The target is a bacterial histidine kinase.

Target sequence: MSAKVILYVEDNEFNRKIVRDLLKRTKYELIEAHDGEAGVATAIEKKPDLILMDIQLPKISGMEAMRRIRSEESMAETPIIAITSFALSGDDVKAKEAGATAYLAKPYSPFDLLKAIRSLLPEA

Starting binder: HYFSFMEVFEIAKELFKNDSKEDAYAYAMGYQVDMIADPEAYKGLSKEEVKEKLREVRKELFQ

Here is the predicted structure of the unmutated complex.
């Protein structure tokens, strides 16, 4: 029996703490990466069951990170939720083209985030 | 009985108008995560009580 592992790629400490606290009450296990390059490396090494990818990241963007992750055959089917910052129209299309399974545009609630995660990765 | 996420976000932006929109958003997110953890503490709060909760979230995040 193993817990489902979620990788959250996010450079903002506030956002990481909030998501960490949110998932603490679930059966999901959370691992974190602080930039796009670390996100790609962690995704490939740890092979999480789902990835939360903030698009606006230092080093490489979340879009580029998703493209690199999808270039790995073992990661082709892994759900990726792209998280956009106060996005305008068209960002969902760009995220899908980069490899996102779903997207969430700010402002979204913690309930919206949990709903999106559970729809792609049933908790058990 | 509960303020919606969007209502809390608007309150946070108004209360902390000198902070960034991203930070106000984080305060509203933190507020709702705390509400999920203890719903009875958030039931029937006034706007002023919501502001106090938001001040607490902000304080915690900046520590």
């Amino acid at each position: 029996m193993s817990a489902k592992v979620i990788l959250y790629v996010e450079d903002n400490e506030f956002n990481r703490k909030i998501v960490r606290d949110l998932l603490k009450r679930t059966k999901y296990e959370l691992i974190e990466a602080h930039d796009g390059e670390a996100g790609v490396a962690t995704a490939i090494e740890k092979k999480p069951d789902l990835i939360l990818m903030d698009i606006q990241l230092p080093k490489i963007s979340g879009m580029e990170a998703m493209r690199r992750i999808r270039s790995e055959e073992s990661m082709a089917e892994t759900p990726i939720i792209a998280i956009t910052s106060f996005a305008l129209s068209g960002d969902d299309v760009k995220a899908k083209e980069a490899g996102a399974t779903a997207y969430l545009a700010k402002p979204y609630s913690p309930f919206d985030l949990l709903k999106a995660i559970r729809s792609l990765l049933p908790e058990a | 009985h509960y303020f919606s996420f969007m209502e809390v976000f608007e309150i946070a932006k108004e209360l902390f108008k000198n902070d960034s929109k991203e930070d106000a958003y984080a305060y509203a997110m933190g507020y709702q995560v705390d509400m999920i953890a203890d719903p009875e503490a958030y039931k029937g709060l006034s706007k002023e009580e919501v502001k106090e909760k938001l001040r607490e979230v902000r304080k915690e995040l900046f520590q």

Every structure and outcome here comes from a computational prediction, and no binding has been measured.

## Mutant 1: F9M and D23H

Q: Is the F9M/D23H mutant worse at binding the target than its parent, the best design so far?

A: No, it is predicted to be equivalent, so the starting binder remains the parent. In the binder's first helix, M9 keeps the contact with target P107 but gives up target F86. In the second helix, H23 rests against target F14 just as the aspartate does.

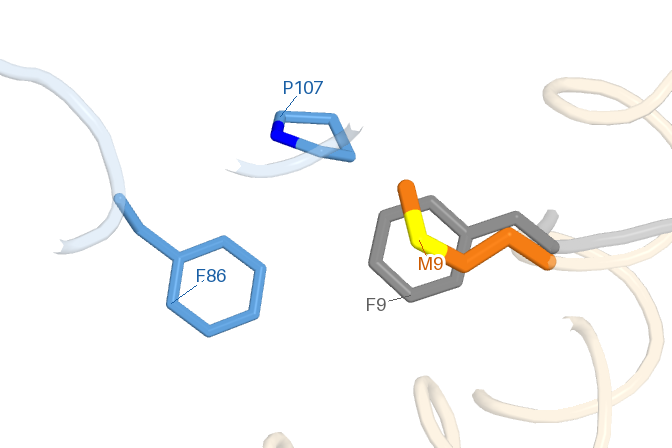
F9M beside target F86 and P107, with the old side chain in gray, the new one in orange and target residues in blue. Throughout, dashed lines are the polar contacts of just the one model drawn; some don't hold up in repeat predictions, and the text doesn't count them.

## Mutant 2: Y25F

Q: How does Y25F alter the way the binder recognises the target?

A: Predicted recognition improves, and this mutant becomes the parent. Y25, in the second helix, lies against target F86, K106 and P107 and hydrogen bonds to the backbone of target Y108. Phenylalanine loses that bond but packs against all four residues. The site may prefer a plain ring because burying a hydroxyl can cost more than its hydrogen bond repays.

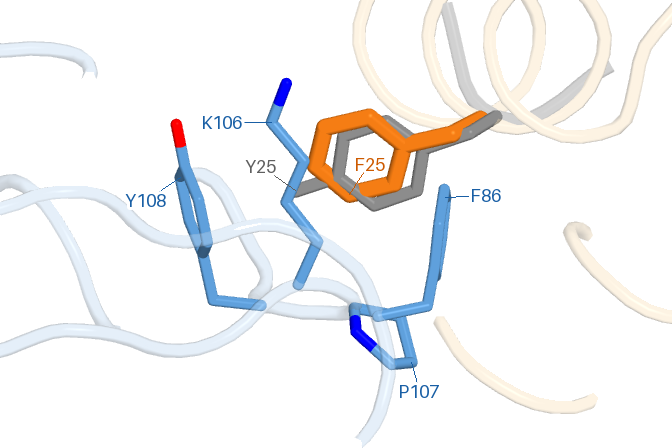
Y25F among target F86, K106, P107 and Y108.

## Mutant 3: F62K

Q: Would F62K be preferred over the parent for engaging the target?

A: No; neither is predicted to bind better, and the parent stays. Lysine at this third-helix position still leans on target F14, presumably through its hydrocarbon stem, so a ring seems optional.

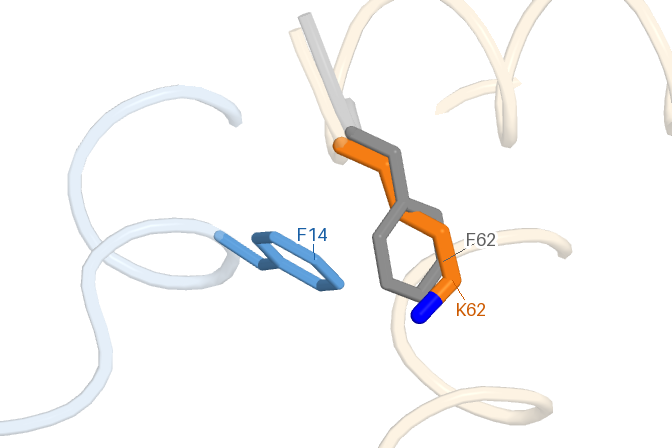
F62K next to target F14.

## Mutant 4: Q32M

Q: Is Q32M worse at binding the target than the parent?

A: No, the two are computed to be about equal, and the swap is set aside. Either side chain reaches target P110 from the second helix. Binder F5 loses its own contact with that proline, at no evident net cost.

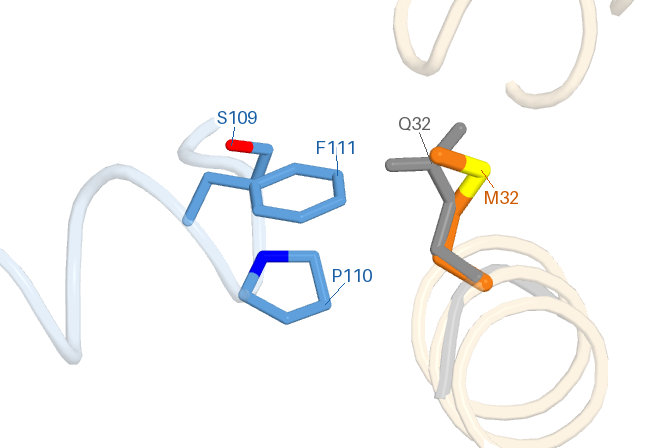
Q32M with target S109, P110 and F111.

## Mutant 5: M29I

Q: What does M29I do to recognition of the target?

A: Predicted recognition worsens sharply, so M29 stays. From the middle of the second helix, methionine touches target I18, Y108, S109 and P110. Isoleucine keeps all but S109, while binder D23 gains a hydrogen bond to target N12. A plausible reading is that the site suits a slender, flexible chain better than one that branches near the backbone.

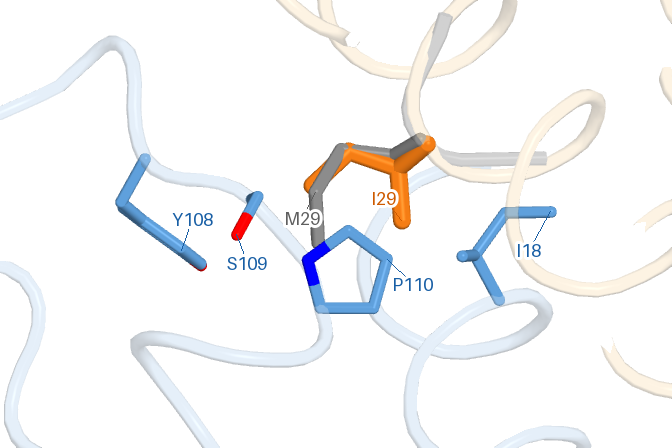
M29I among target I18, Y108, S109 and P110.

## Mutant 6: I36R

Q: Would I36R be a better choice than the parent for engaging the target?

A: No, the parent is predicted to bind better and is kept. I36, late in the second helix, sits against target F111. Arginine gives up that hydrophobic contact and brings a positive charge near target R118, and both changes probably hurt.

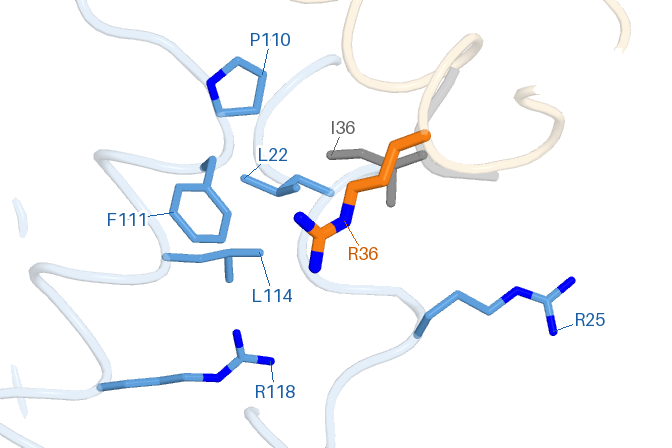
I36R with nearby target residues, including F111, L114 and R118.

## Mutant 7: F25M and M29W

Q: Does the F25M/M29W mutant bind the target less well than the parent?

A: Yes, it is predicted to be far worse, and both swaps are dropped. M25 keeps the partners of F25. W29 adds target V19, L22 and L113 to the methionine's contacts and hydrogen bonds to the backbone of target Y108, but binder A26 comes away from target F14. The bulky ring may disturb how the helix sits, though neither swap can be blamed alone.

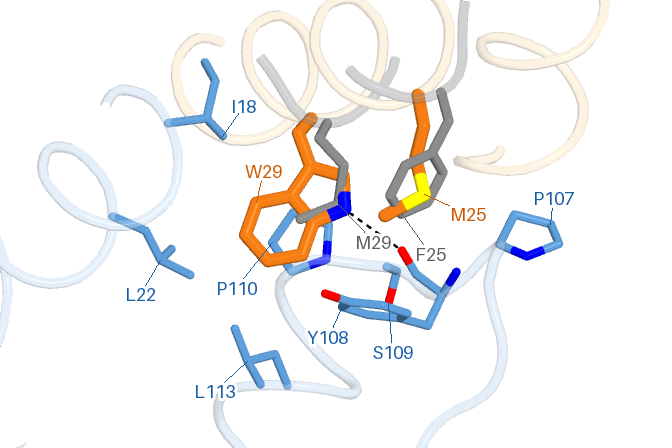
M29W and F25M with target residues including I18, L22, Y108 and L113.

## Mutant 8: V33D

Q: How does V33D change recognition of the target?

A: Recognition is predicted to be much worse, so valine stays. V33, in the second helix, nestles against target D21, L22 and P110. The mutant cannot be placed reliably on the target, leaving its contacts unknown. A negative charge is probably unwelcome between two nonpolar residues and another aspartate.

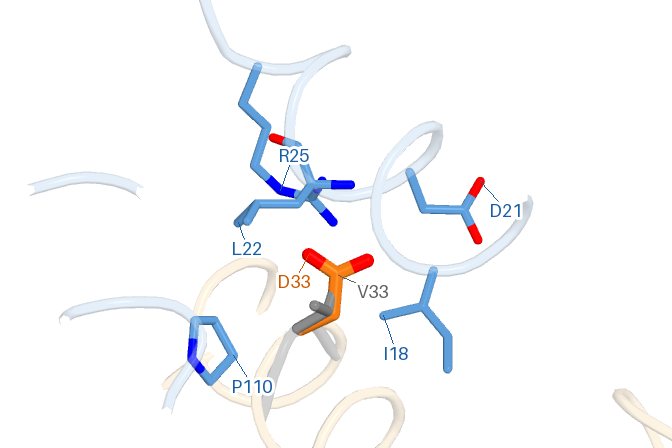
V33D overlaid on the parent's pose, near target I18, D21, L22, R25 and P110.

## Mutant 9: E22R

Q: Would E22R be favored over the parent for binding the target?

A: No, the parent has the better predicted binding and carries on. E22, early in the second helix, forms a salt bridge with target K106 and a hydrogen bond to target N15. Arginine instead pairs with target E10 and D11 and touches target N12, but puts its charge near that same lysine. The new salt bridges apparently fail to cover the losses.

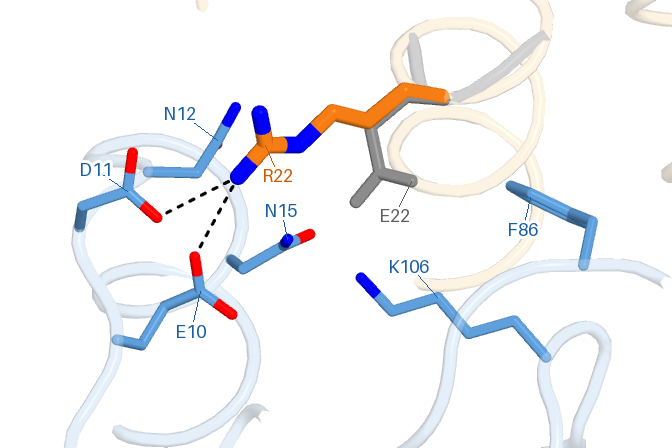
E22R among target E10, D11, N12, N15, F86 and K106.

## Mutant 10: E22K and A37L

Q: Is the E22K/A37L mutant a weaker binder than the parent?

A: No, it is modelled as equivalent, and neither swap is kept. K22 loses the glutamate's salt bridge and hydrogen bond, only grazing target F86 and K106. At the helix's other end, A37 just brushes target R25, whereas L37 packs against target D21 and R25 and makes a backbone hydrogen bond to the latter.

Elsewhere, binder V57 meets target F14, binder L61 leaves target I18, and binder D34 nears the like-charged target D21. Gains at 37 may offset losses at 22, but the pair cannot establish that.

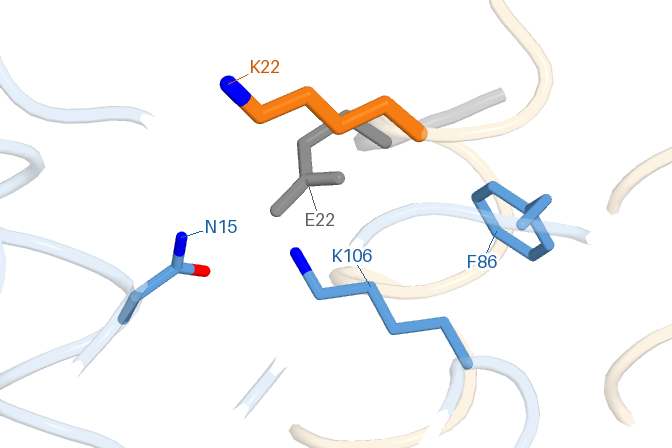
E22K with target N15, F86 and K106.

## Mutant 11: F9Y

Q: How does F9Y affect the way the binder recognises the target?

A: Predicted recognition is unchanged, and so is the parent. Like methionine earlier, tyrosine holds on to target P107 and lets go of target F86, suggesting that position 9 can do without the second contact.

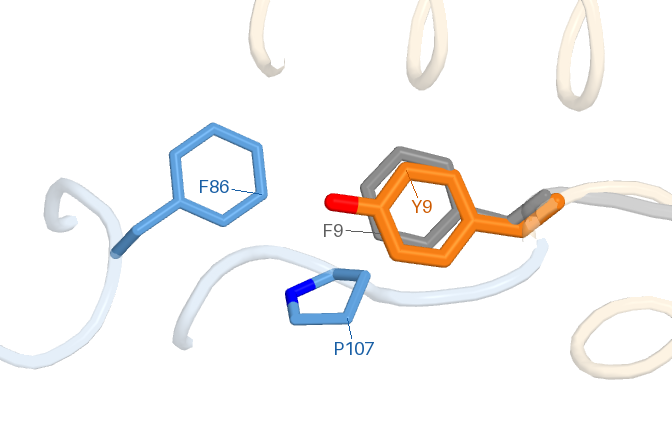
F9Y beside target F86 and P107.

## Mutant 12: F5W and K21F

Q: Would the F5W/K21F mutant be preferred over the parent?

A: No, the parent is expected to bind far better and stays. W5, in the first helix, keeps the contacts of F5 along target P107 to P110 and adds a hydrogen bond to the P107 backbone. In the second helix, K21F trades target F86 for target K106, and binder F9 and F25 also lose F86. Uncovering that ring may explain the drop, though the two swaps are not separated here.

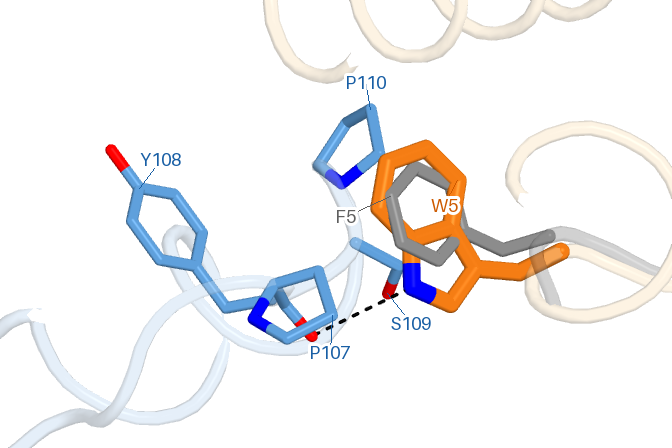
F5W along target P107, Y108, S109 and P110.

## Mutant 13: M35V

Q: Is M35V worse than the parent at binding the target?

A: No, predicted binding is about the same, and M35 is retained. Neither side chain at this second-helix position makes lasting contact with the target.

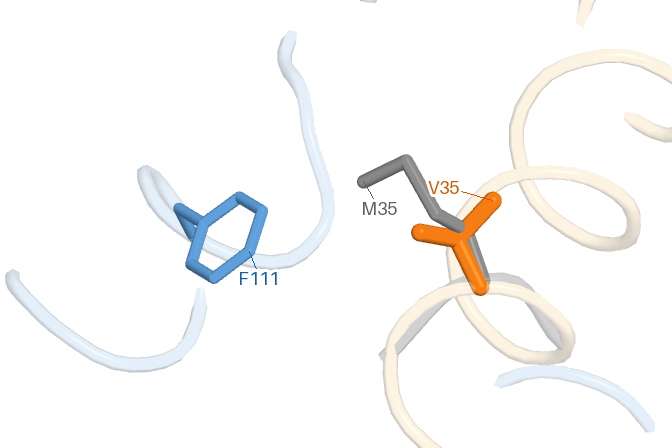
M35V shown with target F111.

## Mutant 14: F62I

Q: What does F62I do to target recognition?

A: Computed recognition holds steady, and the parent is unchanged. Phenylalanine packs against target F14, while isoleucine only skims it. Together with F62K, this suggests that position 62 contributes little.

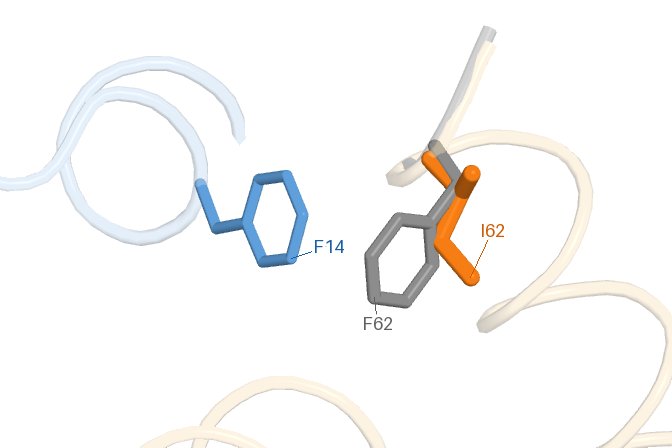
F62I next to target F14.

## Mutant 15: K21L and D23N

Q: Would the K21L/D23N mutant be chosen over the parent for engaging the target?

A: Yes, it is predicted to bind better, and both swaps join Y25F in the new parent. Binder position 21 still touches target F86, and position 23 still touches target F14, so the contacts do not explain the gain. Uncharged side chains may be better neighbors for these rings, but neither swap can take the credit alone.

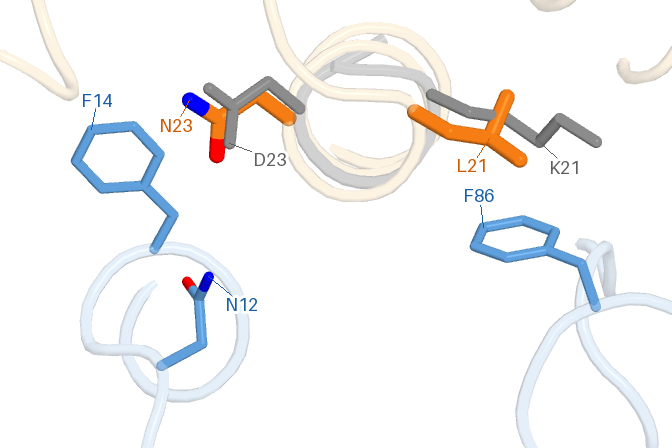
D23N and K21L with target N12, F14 and F86.

## Mutant 16: L21F

Q: Is L21F worse at binding the target than the new parent?

A: Yes, its predicted binding is worse, so leucine stays. As in mutant 12, F21 settles on target K106 instead of target F86, and binder F9 loses F86 too. Binder E22 gains a hydrogen bond to target S85 and escapes the like charges of target E10 and D54, yet this is not enough. Contact between position 21 and target F86 seems to matter more.

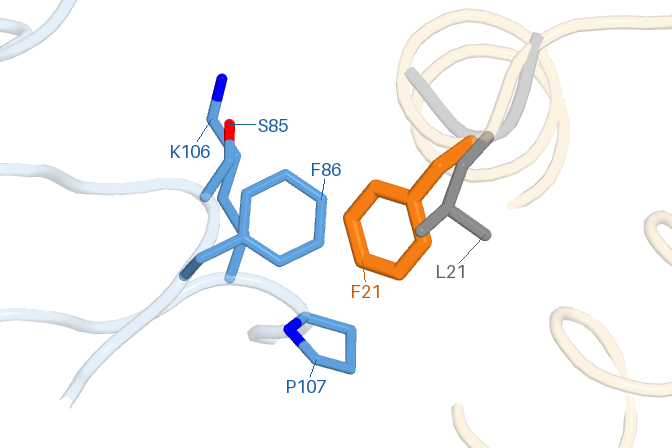
L21F among target S85, F86, K106 and P107.

## Mutant 17: A26S

Q: How does A26S alter recognition of the target?

A: Recognition is predicted to stay the same, and the swap is not adopted. Serine keeps this second-helix contact with target F14 and adds a hydrogen bond to target N15. Binder M35 also reaches target F111, and binder E22 is no longer close to target E10 and D54. These changes look helpful but bring no clear gain.

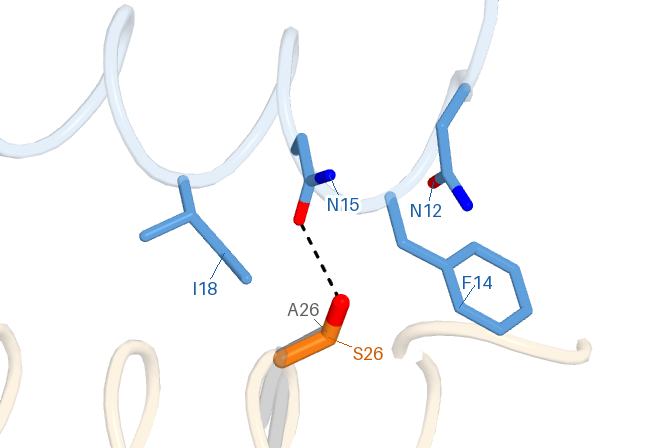
A26S with target N12, F14, N15 and I18.

## Mutant 18: F5G

Q: Would F5G be preferred over the parent for engaging the target?

A: No; neither is predicted to bind better, so the parent stands. Glycine gives up everything F5 touches along target P107 to P110. Meanwhile, binder N23 gains a hydrogen bond to target N12, and binder I36 reaches target P110. Either these compensate, or the ring matters less than its contacts suggest.

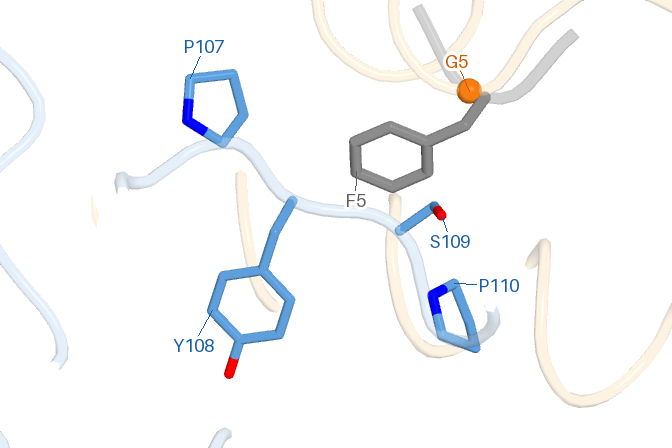
F5G beside target P107, Y108, S109 and P110.

## The final design

The best design carries K21L, D23N and Y25F. It is predicted to bind far better than the starting binder, and its interface is modelled with confidence.

Final sequence: HYFSFMEVFEIAKELFKNDSLENAFAYAMGYQVDMIADPEAYKGLSKEEVKEKLREVRKELFQ

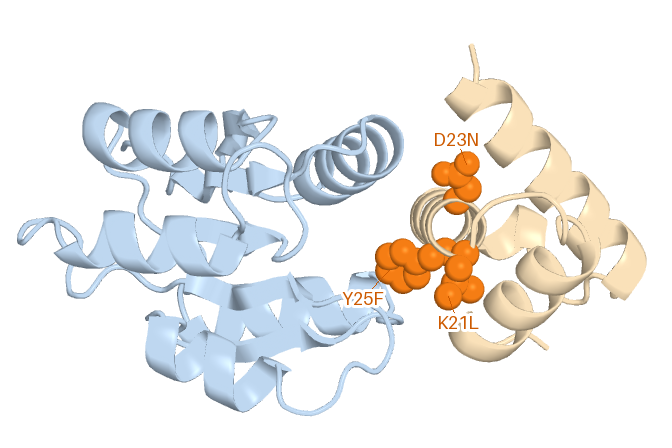
The final complex, with the target in pale blue, the binder in pale orange and the side chains changed by K21L, D23N and Y25F as orange spheres.

## What this target wants

The predictions favor an interface carried by the binder's second helix, with nonpolar side chains of the appropriate shape. These are phenylalanine at 25 against target F86 and K106 to Y108, methionine at 29 between target I18 and P110, valine at 33 beside target L22, and isoleucine at 36 on target F111. Early in that helix, they favor glutamate at 22 to pair with target K106, and the combination of leucine at 21 and asparagine at 23 beside target F86 and F14.

They disfavor aspartate at 33, arginine at 22 or 36, isoleucine at 29 and phenylalanine at 21, as well as the pairs F25M/M29W and F5W/K21F. Binder positions 9, 26, 32, 35 and 62 tolerate the swaps tried, and position 5 tolerates glycine. Extra contacts and hydrogen bonds do not reliably improve predicted binding, which seems to depend more on how well the second helix fits the target's nonpolar surface.